# Nanobody replacements against MMAR_2910

The target is the UPF0235 protein MMAR_2910 from Actinomycetes.

Target sequence: MTDIVVVRVKPGSRKGPLVETGSDAELTIYVRERAVDGKANEAAARLLAAHLQLPRSRVELVAGATSRLKRFRVER

Starting nanobody, numbered sequentially along the chain: QVQLVESGGGLVQPGGSLRLSCAASGFNSGFNSRPYMGWFRQAPGQGLEAVAAIIGPEGYLYYADSVKGRFTISRDNSKNTLYLQMNSLRAEDTAVYYCAALPLNYYNPLGSEWYWGQGTLVTVSS

Folding the sequences together gives this model.
């Protein structure tokens, strides 16, 4: 089953790695990595996979590489 | 019900060591490598900081830069317990330390929020 999950990513955060679920099931993902060279994107993907209890390979960034609001394809 | 109970905090001199434990109960199949398990801390007047974590089924290890080489996170799945070995402690490590975990259950946006312990105080002082 393939879904698109939209998350807000906050890079360079001392709170990260952490996932917070907001109202309406909105996800905010805090990562310690800064938004350089895709490091924050990779950290966010890893943490999203852990949050969904999936292997890292089942999560792929599909939009928002340079945006704080990111779309991931998730294969369950 | 998932419960997390921290222990092992206390008063220690700079350069000393402590081992924190976080006993978990209510997980369906224990501490296998799938859930996030981690330690966070909050010093007086400071925001929450992630200290160390074991992330995902691959067991990826995270450490904050301020603790690398001094702290070691580990877990014992047979005892459903997460550990933080803290060596070479410094005054700036003084904080309340919290254990946090994601449940092992299936994805649930409202229930996927992390479970937290009540915290254990670590004071590093002469």
């Amino acid at each position: 089953m393939t879904d698109i999950v939209v998350v807000r990513v906050k890079p360079g955060s001392r709170k990260g790695p952490l996932v917070e679920t907001g109202s309406d099931a909105e996800l905010t993902i805090y990562v310690r990595e800064r938004a350089v060279d895709g490091k924050a994107n990779e950290a966010a993907a890893r943490l999203l996979a852990a949050h969904l209890q999936l292997p890292r390979s089942r999560v792929e960034l599909v939009a928002g590489a340079t945006s704080r609001l990111k779309r991931f394809r998730v294969e369950r | 019900q998932v419960q997390l109970v921290e222990s092992g905090g206390g008063l220690v001199q700079p350069g000393g060591s402590l081992r924190l434990s976080c006993a978990a109960s209510g997980f369906n199949s224990g501490f296998n490598s799938r859930p996030y398990m981690g330690w966070f801390r909050q010093a007086p007047g400071q925001g929450l900081e992630a200290v160390a974590a074991i992330i995902g089924p691959e067991g990826y290890l995270y450490y904050a830069d301020s603790v690398k080489g001094r702290f070691t996170i580990s877990r014992d799945n047979s005892k459903n317990t997460l550990y933080l070995q803290m060596n070479s402690l410094r005054a700036e490590d003084t904080a309340v330390y919290y254990c946090a975990a994601l449940p092992l259950n299936y994805y649930n946006p409202l229930g996927s929020e992390w479970y937290w312990g009540q915290g254990t105080l670590v004071t590093v002082s002469s």

Every structure and binding effect described here is computed rather than measured.

## Y107L/S112H

Problem: Relative to the starting design, is Y107L/S112H predicted to bind more tightly or more loosely?

Solution: More loosely, so the starting design remains the current lead. In CDR3, Y107 has no lasting target contact and S112 only grazes target H51. The mutant cannot be placed reliably on the target, and these sparse contacts do not explain the loss.

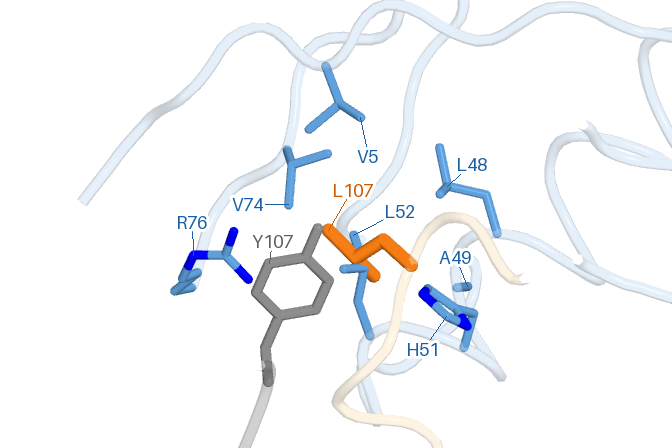
Y107L is overlaid on the earlier design's pose, with the old side chain gray, the new one orange and target residues, including V5, H51 and L52, blue. Only one of the repeated predictions is pictured each time, with dashes for its possible hydrogen bonds; the text goes by what most predictions agree on, which may be fewer bonds.

## L104H

Problem: What is the expected affinity change for L104H?

Solution: A decrease. L104 in CDR3 hydrogen-bonds through its backbone to target Q53. Histidine could in principle keep that bond, but the mutant has no dependable binding pose, which suggests that the side chain matters too.

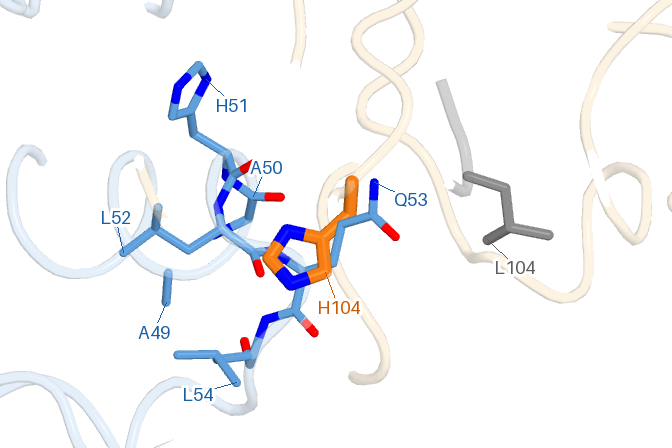
L104H is overlaid on the earlier pose beside target H51, Q53 and L54.

## Y36T/P109L

Problem: What is Y36T/P109L predicted to do to binding?

Solution: It weakens binding. Y36 in CDR1 lies against target P17 and L47 and hydrogen-bonds to the P17 backbone, while P109 in CDR3 brushes target T21. Threonine is probably too short for tyrosine's role, but the new pose is uncertain and either replacement could be responsible.

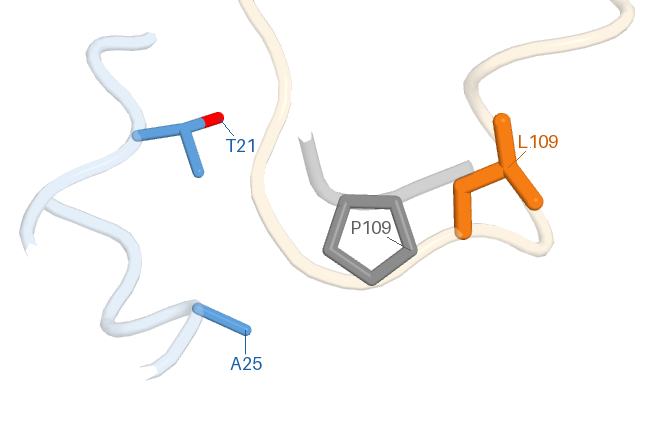
P109L is superimposed on the earlier pose near target T21 and A25.

## Y36W

Problem: Would Y36W make the binder better?

Solution: Probably not; its predicted binding is worse. Tryptophan is aromatic, but it is bulkier and lacks the hydroxyl that likely bonds to the backbone of target P17. The mutant's placement is unresolved, so a need for tyrosine's shape and hydroxyl is an inference.

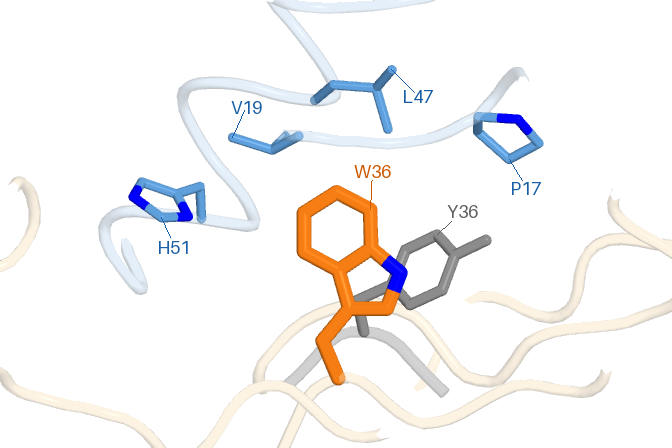
Y36W is shown with target P17, V19, L47 and H51.

## R34V

Problem: Compared with the current lead, is R34V modelled as a tighter or a looser binder?

Solution: Looser. R34 in CDR1 only skims target Q53, and the valine mutant has no clear pose. So faint a contact does not account for the result.

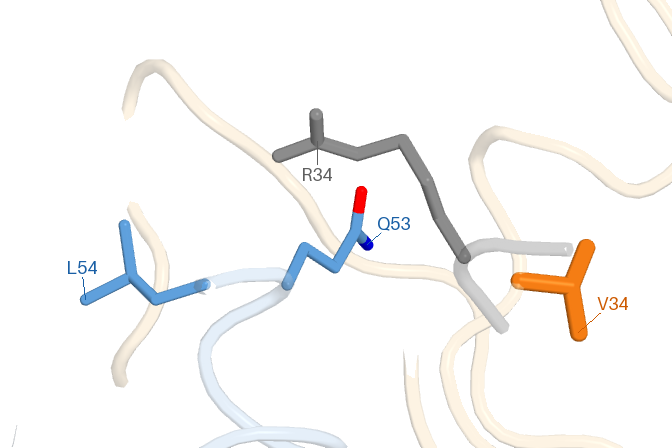
R34V is laid onto the earlier pose near target Q53 and L54.

## L104Y

Problem: How is affinity expected to change with L104Y?

Solution: It falls. The backbone bond from binder L104 to target Q53 cannot be confirmed in the mutant, whose placement is uncertain. A large aromatic side chain may suit this loop less well than leucine.

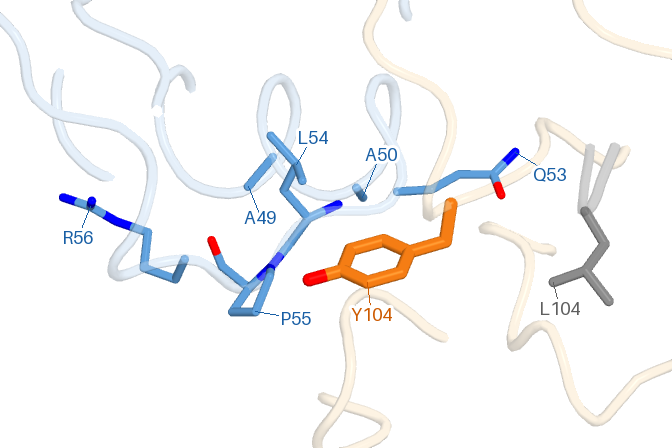
L104Y is overlaid on the earlier pose near target Q53, L54 and P55.

## L104T

Problem: What does L104T do to computed binding?

Solution: It weakens it, and no reliable pose shows whether the bond to target Q53 survives. Small threonine loses, as histidine and tyrosine do, so bulk alone is not the explanation. Leucine's shape or nonpolar character may support the loop.

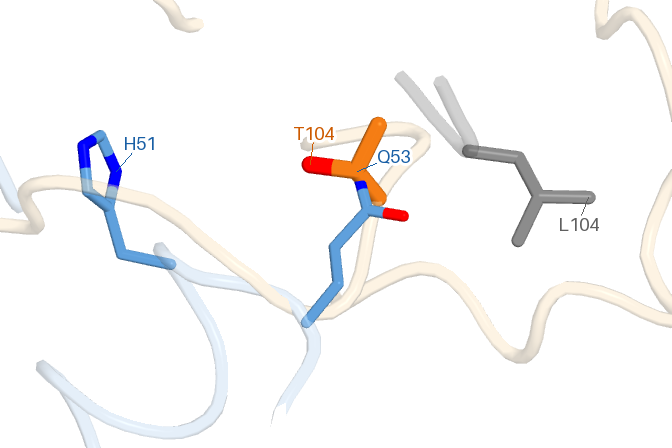
L104T is set on the earlier pose beside target H51 and Q53.

## Y60H/E113I

Problem: Would Y60H/E113I improve the binder?

Solution: Probably not; it looks worse in the prediction. Y60 in CDR2 rests against target R46, and E113 in CDR3 grazes target T21. Histidine may offer the arginine less surface, but the new contacts are unknown and the two effects cannot be separated.

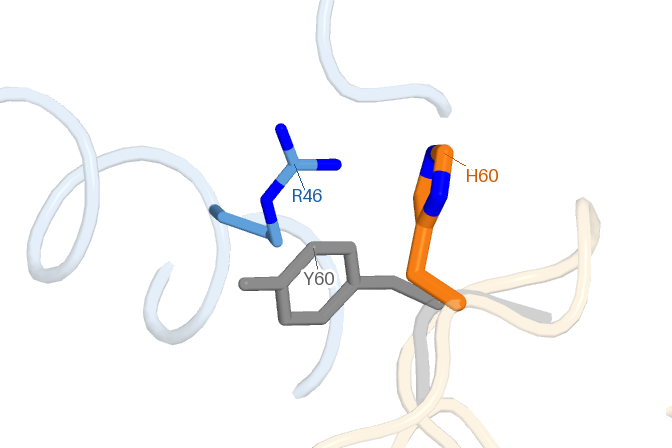
Y60H is overlaid on the earlier pose beside target R46.

## E113Y

Problem: Is E113Y predicted to bind more tightly or more loosely than the current lead?

Solution: More loosely. The replacement trades a negative charge for an aromatic ring, and the mutant has no settled pose. The glutamate's marginal contact with target T21 offers little explanation.

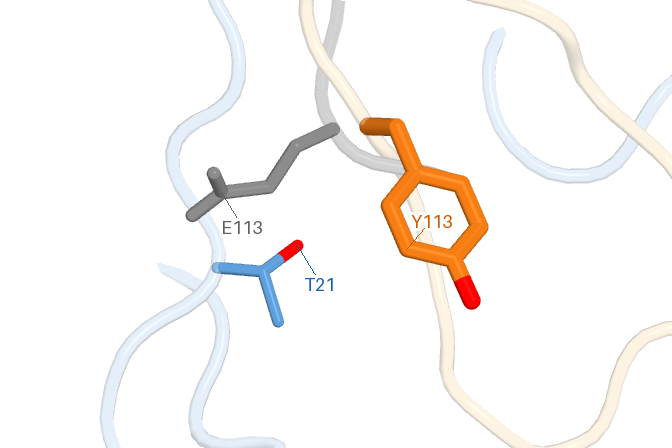
E113Y is superimposed on the earlier pose next to target T21.

## I55M/G56E

Problem: What affinity change is expected for I55M/G56E?

Solution: A decrease. In CDR2, I55 packs against target P17 and G56 lightly touches target A50. Flexible methionine may fit less snugly, or glutamate may crowd a nonpolar spot. Without a trustworthy pose, both remain possible.

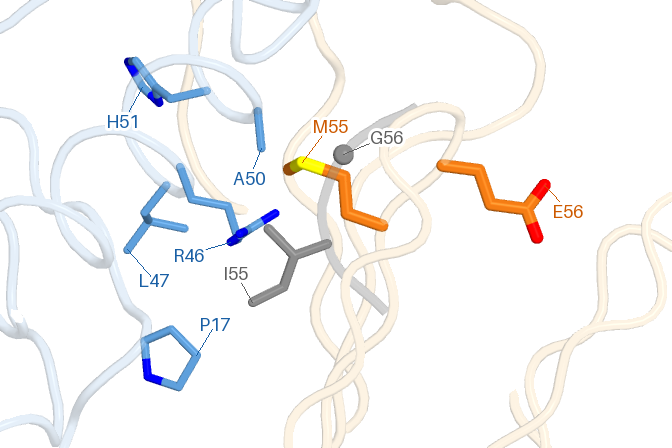
I55M/G56E is laid onto the earlier pose near target P17, R46, L47 and A50.

## Y60E

Problem: What is the predicted effect of Y60E on binding?

Solution: It weakens binding. Glutamate might seem a natural partner for target R46, but no dependable pose emerges to support a salt bridge. The tyrosine ring's packing against that arginine is apparently worth more than an opposite charge.

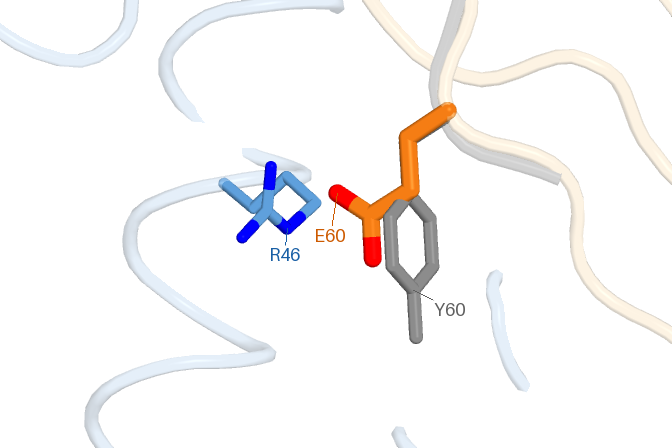
Y60E is set on the earlier pose next to target R46.

## E113Y/W114V

Problem: Would E113Y/W114V make a better binder?

Solution: Probably not; modelled binding is worse and the pose is uncertain. In the current lead, W114 in CDR3 covers target L18 and V19, while E113 brushes target T21. Because E113Y loses on its own, valine cannot be singled out.

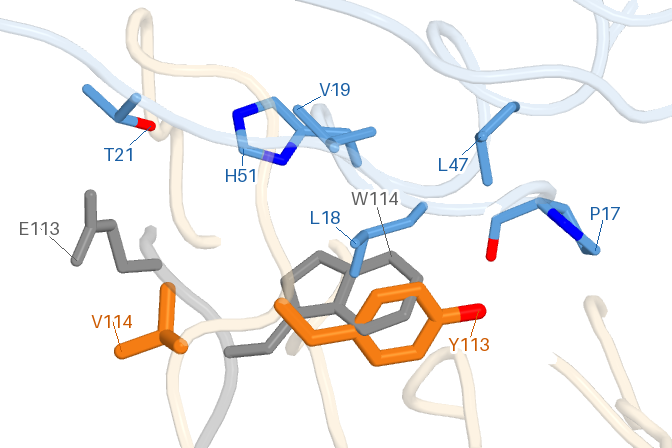
E113Y/W114V is overlaid on the earlier pose near target L18, V19 and T21.

## P35T/W114L

Problem: Relative to the current lead, is P35T/W114L predicted to be a tighter or a looser binder?

Solution: Tighter, and it becomes the current lead. P35 in CDR1 has no stable contact, whereas T35 packs against target H51. The smaller L114 keeps target L18 but gives up V19, and binder Y36 shifts its packing from target L47 to L18. The added CDR1 contact may help, but neither replacement is tested alone.

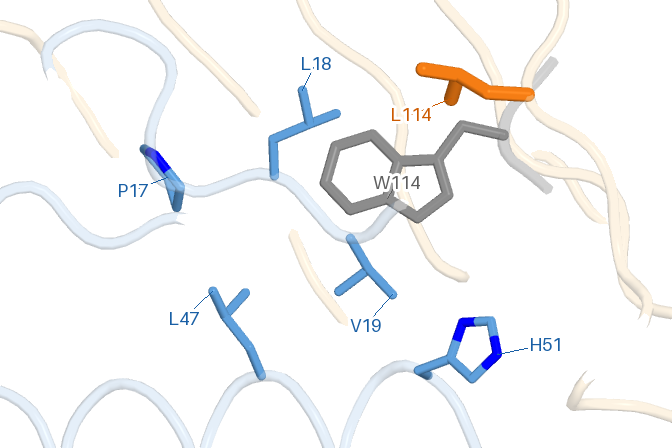
W114L is shown with target residues including P17, L18 and V19.

## T35N/G56M

Problem: What is the expected affinity change for T35N/G56M?

Solution: A large decrease, so the pair is dropped. Binder T35 packs against target H51, and G56 just reaches target A50. Asparagine may lose that packing, or methionine may not fit where glycine does. The mutant's uncertain placement leaves the cause open.

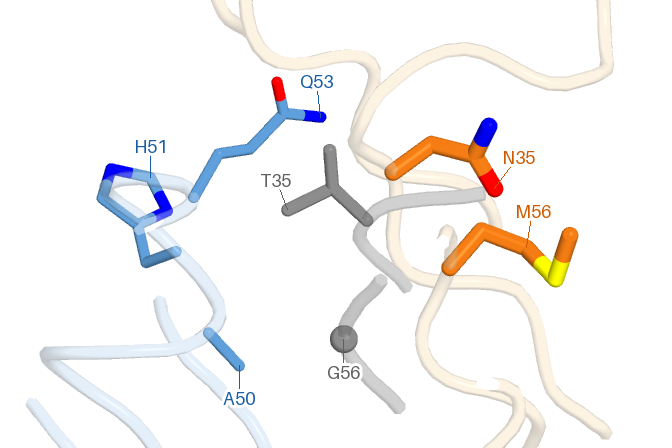
T35N/G56M is superimposed on the earlier pose near target A50, H51 and Q53.

## L104G/P109L

Problem: What does L104G/P109L do to predicted binding?

Solution: It weakens it greatly. In the current lead, L104 lies against target Q53 and the P109 backbone hydrogen-bonds to target H51. Adding glycine and removing proline could both loosen CDR3, which would fit the mutant's lack of a clear pose.

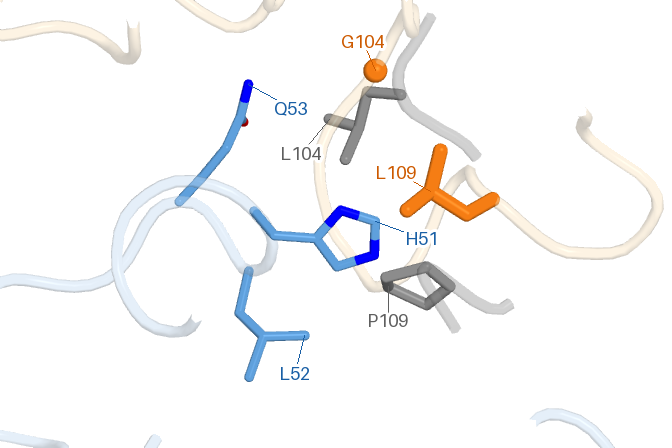
L104G/P109L is laid onto the earlier pose beside target H51, L52 and Q53.

## S112R

Problem: Would S112R make the binder better?

Solution: Probably, yes; predicted binding improves, and the replacement is carried forward. R112 keeps the backbone hydrogen bond that S112 now makes to target T21. It also bonds to the backbone of target H51 and packs against H51 and Q53, presumably thanks to its longer reach.

Elsewhere, binder Y36 returns from target L18 to L47, binder I55 gains target R46, and binder P57 gains target L54. The benefit may therefore be spread across the interface.

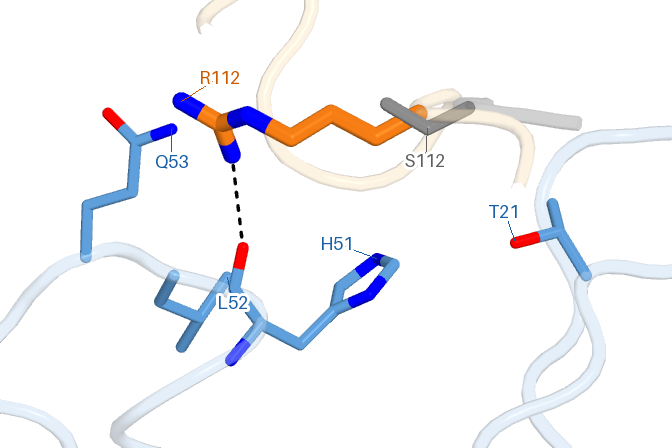
S112R is shown with target T21, H51, L52 and Q53.

## P57I

Problem: Is P57I modelled as a tighter or a looser binder than the current lead?

Solution: Much tighter, and it takes over as the current lead. P57 in CDR2 touches target L54, while I57 packs against both L54 and P55. The branched hydrocarbon probably covers this nonpolar loop patch more fully. Binder T35 also gains packing against target A50 and a hydrogen bond to its backbone, and binder E113 settles against target T21.

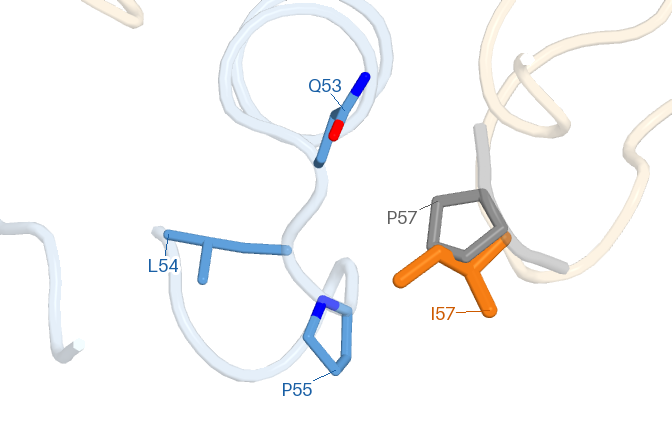
P57I appears beside target Q53, L54 and P55.

## Y62Q

Problem: What change in affinity is expected from Y62Q?

Solution: A large decrease, so tyrosine stays. Y62 in CDR2 packs against target P17 and R32 and hydrogen-bonds to R32. Glutamine can also form hydrogen bonds, yet the mutant has no reliable pose, suggesting that the ring's surface and reach matter.

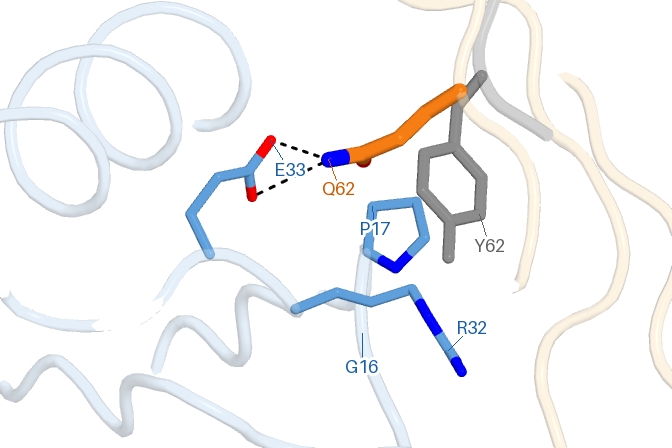
Y62Q is shown with target G16, P17, R32 and E33.

## R112S

Problem: What is R112S predicted to do to binding?

Solution: It strengthens binding, and the reversion is kept. Serine gives up arginine's hydrogen bonds to target T21 and H51 and its packing against Q53, and only grazes H51.

Other CDR3 contacts shift. The backbone bond of binder P109 moves from target H51 to R76, binder L110 trades target L52 for A25, and binder E113 leaves target T21. Arginine wins with P57 present and serine with I57, so the preference seems to depend on how the surrounding loops sit.

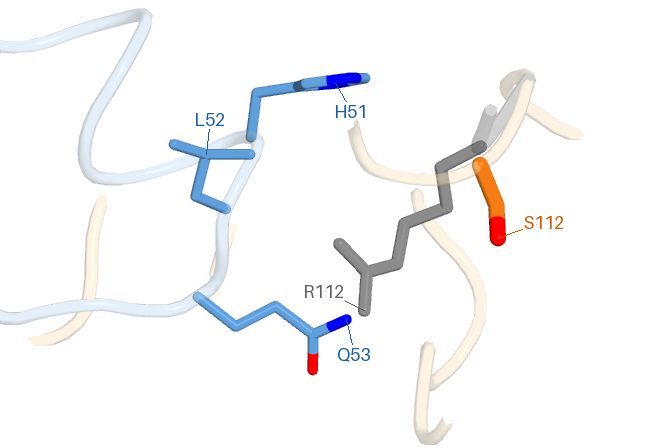
R112S appears beside target H51, L52 and Q53.

## P35T/P57I/W114L

The best design overall carries P35T/P57I/W114L. It has a confidently modelled interface and is predicted to bind far better than the start.

Final sequence: QVQLVESGGGLVQPGGSLRLSCAASGFNSGFNSRTYMGWFRQAPGQGLEAVAAIIGIEGYLYYADSVKGRFTISRDNSKNTLYLQMNSLRAEDTAVYYCAALPLNYYNPLGSELYWGQGTLVTVSS

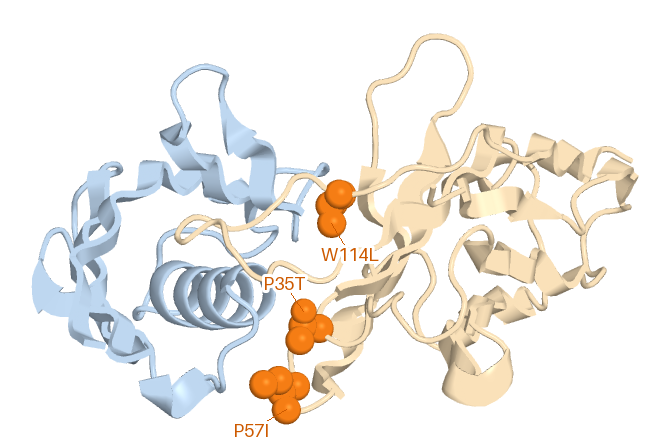
The final complex shows the target in pale blue and the binder in pale orange, with the P35T/P57I/W114L side chains as orange spheres.

## What this target wants from a binder

The predictions favor tyrosines at binder positions 36, 60 and 62, whose rings cover target P17, R32, R46 and L47, with hydrogen bonds from Y36 and Y62. They favor isoleucine at 57 against target L54 and P55, alongside the nonpolar binder I55. Threonine at 35, which bonds to the backbone of target A50, is favored together with leucine at 114, although L114 has no steady contact in the final model.

Several untested positions also carry the modelled interface. Binder E49 forms salt bridges with target R14 and R32, binder F40 and W116 pack against target L18, and binder E58 bonds to the backbone of target R56. In CDR3, L102 meets target H51, and L110 meets target V5 and A25.

The predictions argue against tryptophan at binder position 36, glutamate at 60 and especially glutamine at 62. They also favor keeping R34, L104 and E113, despite their modest contacts. Replacing G56 or P109 looks unfavorable, though only paired replacements test this. At 112, serine is favored in the final setting, and the choice is worth retesting whenever another loop changes.